# Side-chain replacements in a minibinder against a putative metal-binding protein

The starting design was a 74-residue helical minibinder that could not be placed reliably on its target, a putative metal-binding protein from Actinomycetes, or possibly one domain of it. All structures and binding effects described here were predicted by models, and none is an experimental finding.

Target sequence: MPLLVCQTCPRYDPVHTGSFGRGLDAALVAHPDVRVRRVQCLGGCPDDGVVAVDGIGKARVRFTGLSPDDADAIVVAARAHSGSVSGAPDDWEIPSALTDRLSAVTYKRPPA

Starting binder: SKPYKSLDEMRADVVIYSQDKEGYEEFRNYLKKVGSKVAKILIKILDIAYKKYKNGKPKLSKKEFKALYNKYKN

Each mutant was made from the incumbent, the best design up to that point, and compared with it.

## P3R

P3R left predicted binding unchanged. Exchanging a rigid proline for a long, positive side chain in the binder's N-terminal loop did not settle its placement, and the starting design remained the incumbent.

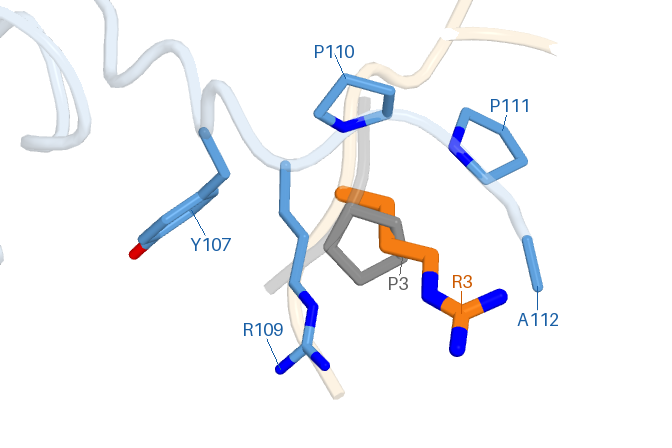
P3R beside target Tyr107, Arg109 and Pro111, with the old side chain gray, the new one orange and target residues blue. Each close-up shows one of several predicted models, with close polar atoms joined by dashes; the text follows the consensus of the predictions, so the two can differ.

## E9H

E9H was predicted to be harmless but brought no gain. It removed a negative charge from the binder's first helix, the pose stayed uncertain, and Glu9 was retained.

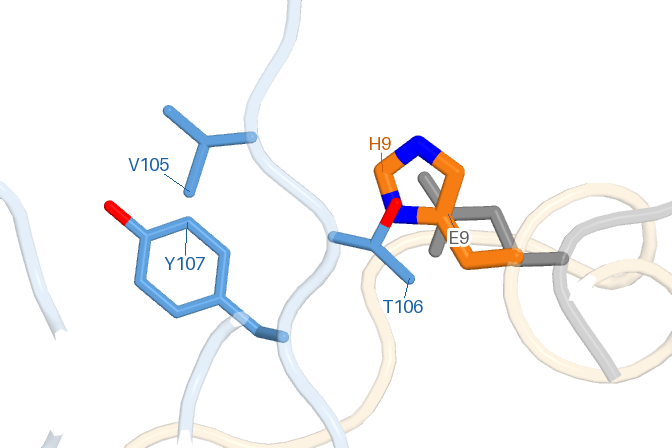
E9H with target Val105, Thr106 and Tyr107.

## D13L

The calculation disfavored D13L. A hydrophobic side chain took the place of a carboxylate in the first helix, but with neither design reliably docked, no contact could explain the loss. Asp13 stayed.

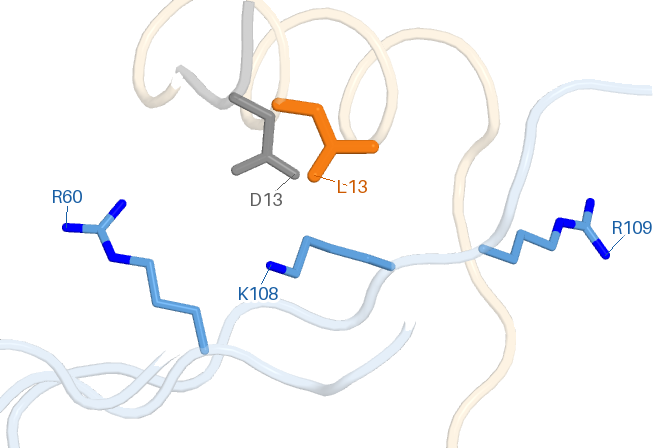
D13L with target Arg60, Lys108 and Arg109.

## A12E+K37P

With A12E+K37P, predicted binding was essentially unchanged. An acid in the binder's first helix and a proline in its third left the interface undefined, and neither was kept.

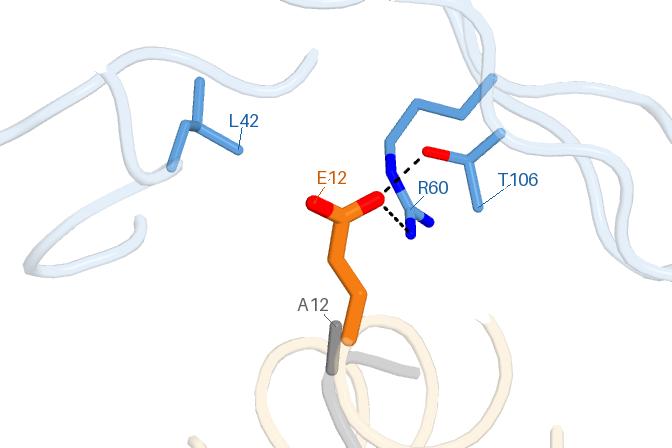
A12E with target Leu42, Arg60 and Thr106.

## P3N+F27M

P3N+F27M was predicted to be helpful and became the incumbent. The binder now had a credible pose, with Asn3 against target Pro111 and Met27, in the second helix, against target Ile56. Asparagine may have freed the loop backbone, or flexible methionine may have fitted Ile56 better than a rigid ring, but the two effects could not be separated.

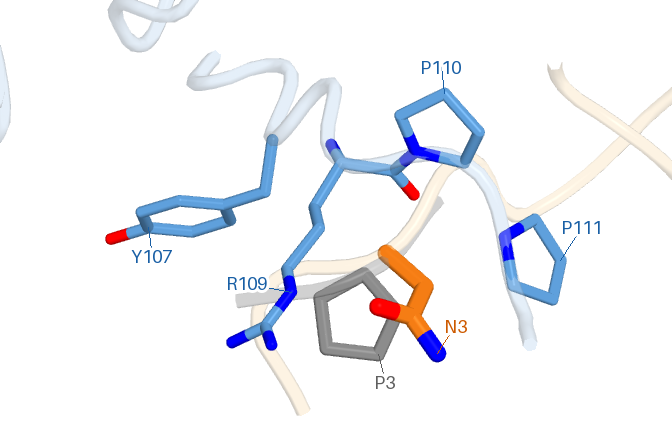
P3N with target Tyr107, Arg109, Pro110 and Pro111.

## S1W+Y17Q

Predicted binding was greatly reduced by S1W+Y17Q, and the pose became unreliable. Binder Ser1 had only grazed target Tyr107, whereas Tyr17, in the first helix, had lain against target Pro2 and Ile56 and hydrogen-bonded to Asp54. Losing that combination of ring and hydroxyl seemed the likelier cause, although the bulky tryptophan could have contributed.

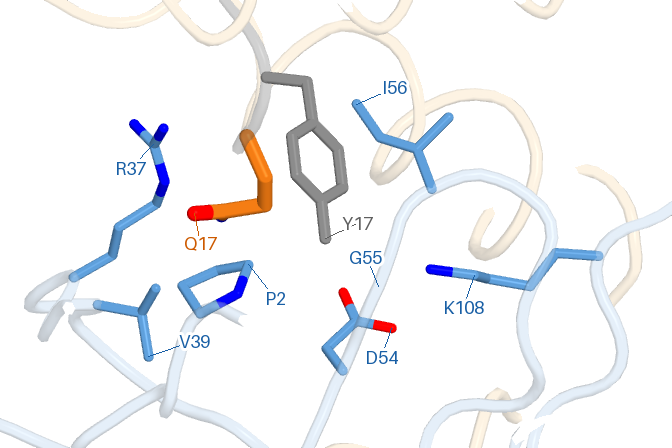
Y17Q, laid onto the earlier design's pose, with target Pro2, Asp54 and Ile56.

## D13S+Q19R

D13S+Q19R was predicted to be harmful, and the binder lost its defined placement. Its Asp13 had formed salt bridges with target Arg60 and Lys108, despite lying near the target's acidic Asp54, and neither serine nor the earlier leucine could supply that charge. Binder Gln19 had merely brushed target Arg37 and Arg38, but an arginine there may have added repulsion.

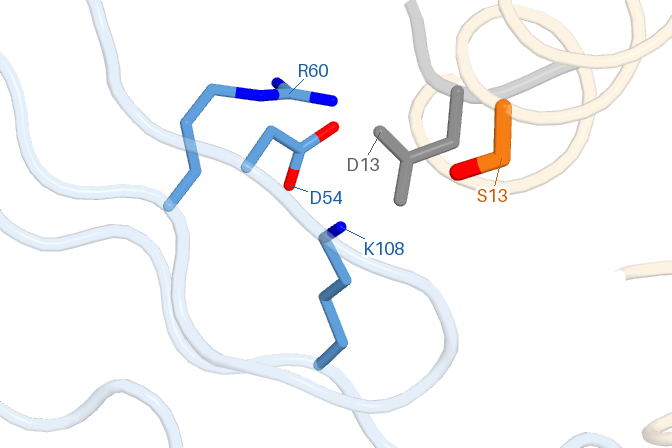
D13S with target Asp54, Arg60 and Lys108.

## V34Y+K37R

The calculation favored V34Y+K37R, and both replacements were carried forward. In the binder's second helix, Val34 had touched target Pro110, while the longer Tyr34 also reached Arg109. Binder Arg37 skimmed target Pro111 and Ala112, where lysine had made no lasting contact.

Nearby, binder Ser36 and Val38 gained hydrogen bonds to the backbone of target Pro110 and Pro111, respectively. A closer grip on this C-terminal tail plausibly outweighed the losses, which included binder Glu26 against target Ile56, though neither replacement could be credited alone.

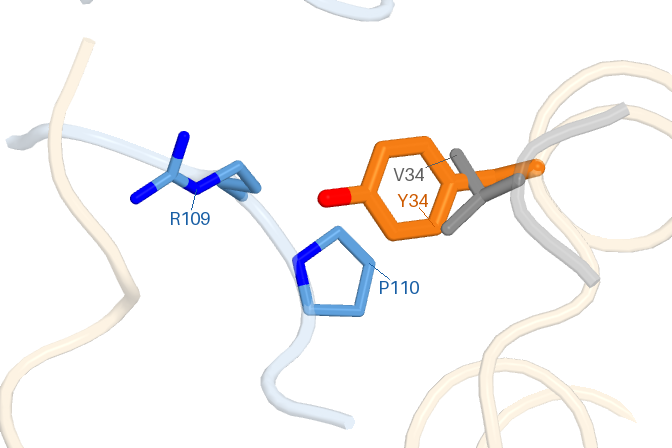
V34Y with target Arg109 and Pro110.

## Y30D+K59N

Y30D+K59N sharply reduced predicted binding. Binder Tyr30, in the second helix, had covered target Ile56 and Gly57, but aspartate reached only Ile56, putting a charge against a hydrophobic side chain. Binder Met27 lost Ile56, and the new hydrogen bonds to the tail disappeared. Binder position 59 grazed target Gln40 before and after, so suspicion fell mainly on Y30D.

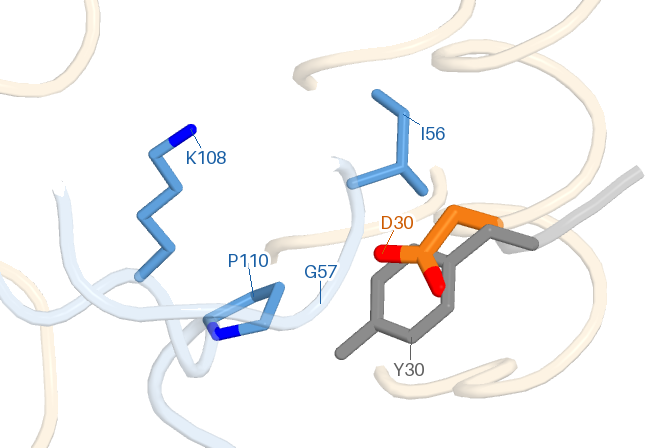
Y30D with target Ile56, Gly57, Lys108 and Pro110.

## K2Q+Y4V

K2Q+Y4V was strongly disfavored by the calculation, leaving no dependable pose. Binder Lys2 had rested on target Tyr107 and paired its backbone with Arg109. Binder Tyr4 had formed backbone hydrogen bonds with both, while lying along target Lys108, Arg109 and Pro110. The original side chains may have held this strand-like pairing in register, though their separate shares were unclear.

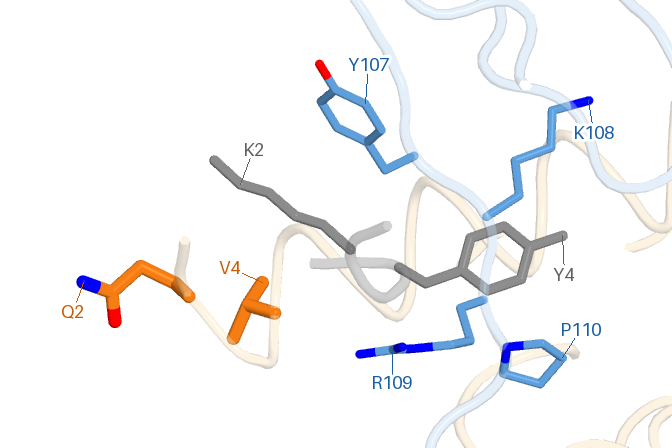
K2Q+Y4V, laid onto the earlier design's pose, with target Tyr107 through Pro110.

## A12F

A12F greatly improved predicted binding and gave a new incumbent. Binder Ala12 had scarcely reached target Arg60, whereas phenylalanine extended from the first helix to target Leu4, Leu42 and Arg60. The ring apparently filled a hydrophobic patch that alanine left uncovered. Glutamate, tried here earlier in a pair and without a settled pose, offered no comparable nonpolar surface.

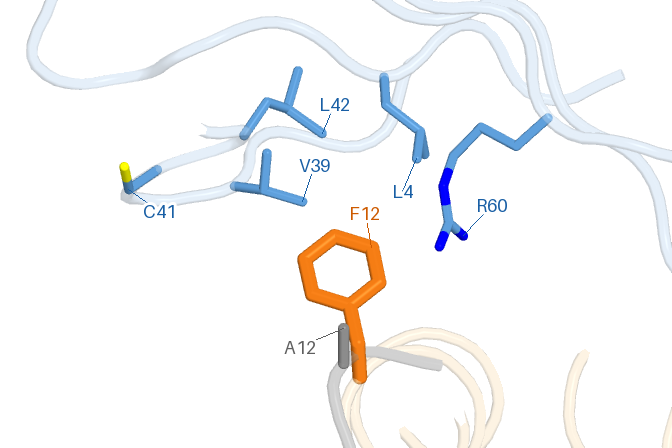
A12F with target Leu4, Val39, Leu42 and Arg60.

## N3P+K51E

Predicted binding was reduced by N3P+K51E. The restored Pro3 leaned on target Arg109 instead of Pro111, while binder Lys2 lost its packing with Arg109, and Phe12 and Ile16 lost target Leu42 and Leu4, respectively. Binder position 51 had no persistent target contact in either form. Proline may have reshaped the loop, but an indirect effect of the charge reversal remained possible.

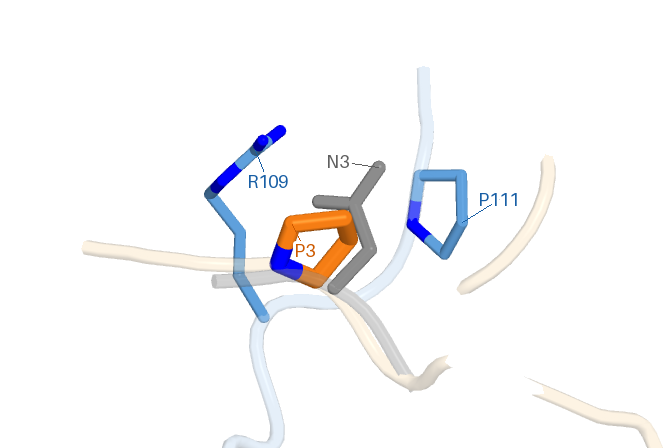
N3P with target Arg109 and Pro111.

## M27F+Y34V

The double reversion M27F+Y34V was predicted to be very harmful. Binder Phe27 still met target Ile56, and Val34 still met Pro110, but the hydrogen bond that Tyr34 made to target Arg109 in the incumbent was gone. Binder Lys2 also lost its backbone pairing with target Lys108 and Arg109. This suggested that Tyr34 helped brace the tail, although Phe27 could have shared the blame.

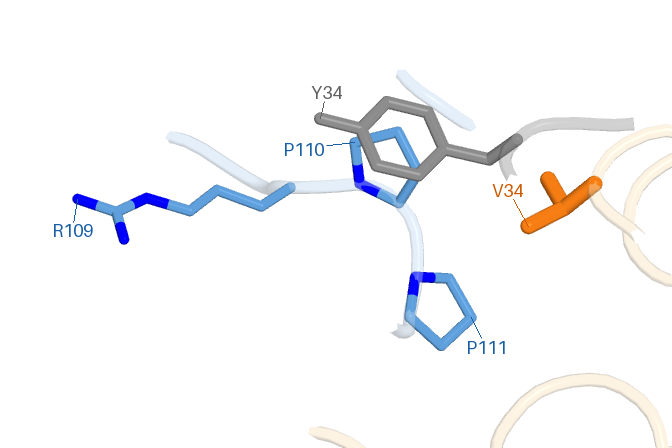
Y34V with target Arg109, Pro110 and Pro111.

## Y17R+D20Y

Y17R+D20Y was disfavored by the calculation. Binder Arg17 formed a salt bridge with target Asp54, but sat near the like-charged Lys108 and gave up tyrosine's contacts with Pro2, Arg37 and Ile56. In the following binder loop, Tyr20 spread over target Pro2, Leu4, Arg37 and Val39, sacrificing Asp20's salt bridge to Arg37. The new contacts apparently did not repay those lost.

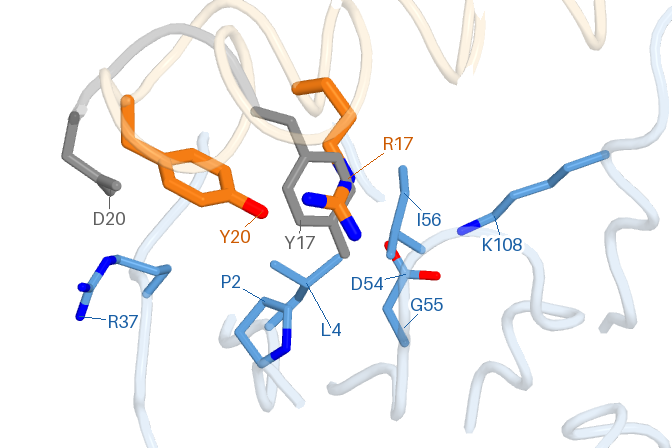
Y17R+D20Y with target Pro2, Leu4, Arg37, Asp54, Ile56 and Lys108.

## Y30L

On its own, Y30L reduced predicted binding severely. Like aspartate before it, leucine kept target Ile56 but missed Gly57, and binder Lys2 and Ile16 lost contacts too. Hydrophobicity was therefore not enough. The site seemed to need tyrosine's reach and flat ring, which can lie close to a glycine backbone.

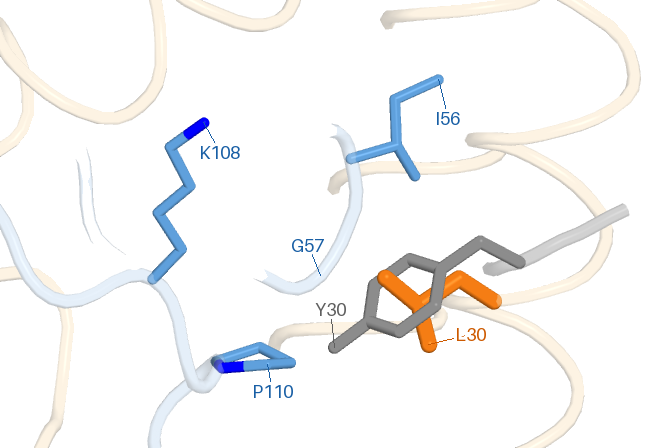
Y30L with target Ile56, Gly57, Lys108 and Pro110.

## Y4F

The calculation strongly disfavored Y4F, which removed only a hydroxyl. The binder shifted, Phe4 made no lasting target contact, and the backbone pairing of Lys2 and Tyr4 with target Tyr107 through Arg109 came apart. Those hydrogen bonds had not involved the hydroxyl, so the contacts did not explain why it mattered so much.

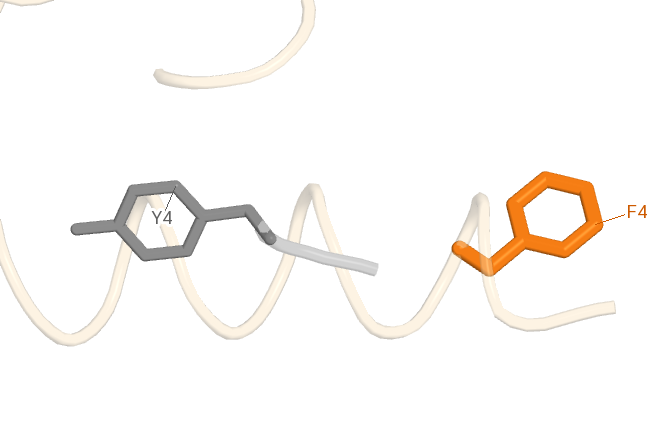
Y4F, with the old binder laid onto the new pose and no target residue close enough to be drawn.

## The resulting design

The best design was the A12F mutant, carrying P3N+A12F+F27M+V34Y+K37R. Its predicted binding was greatly improved over the start, and its interface was modelled with confidence.

Final binder: SKNYKSLDEMRFDVVIYSQDKEGYEEMRNYLKKYGSRVAKILIKILDIAYKKYKNGKPKLSKKEFKALYNKYKN

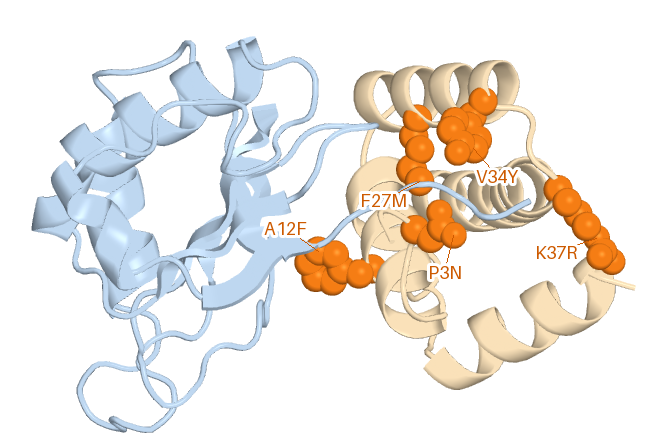
The whole final complex, with the target pale blue, the binder pale orange and side chains that differ from the start as orange spheres.

## What the target wanted from a binder

The predictions favored a binder that held the target's C-terminal tail while covering the neighboring sheet and loops. Binder Lys2 and Tyr4 paired with the backbone of target Tyr107 through Arg109, while Tyr34, Ser36 and Val38 hydrogen-bonded to Arg109 through Pro111. Asn3 and Met27 were favored too, though only tested alongside other replacements.

Aromatic side chains carried much of the remaining interface. The clearest preferences were for phenylalanine at binder position 12, against target Leu4, Leu42 and Arg60, and tyrosine at 30, over target Ile56 and Gly57. Tyrosine also appeared to suit position 17, combining nonpolar contact with a hydrogen bond to target Asp54. Binder acids complemented the target's positive charges: Asp13 met Arg60 and Lys108, Asp20 met Arg37, and the untested Glu22 and Glu26 met Arg35.

The calculations argued against neutralizing binder Asp13, trading its interface tyrosines for aliphatic or charged residues, or loosening its N-terminal backbone pairing. At binder position 4, even phenylalanine was predicted to be a poor substitute for tyrosine.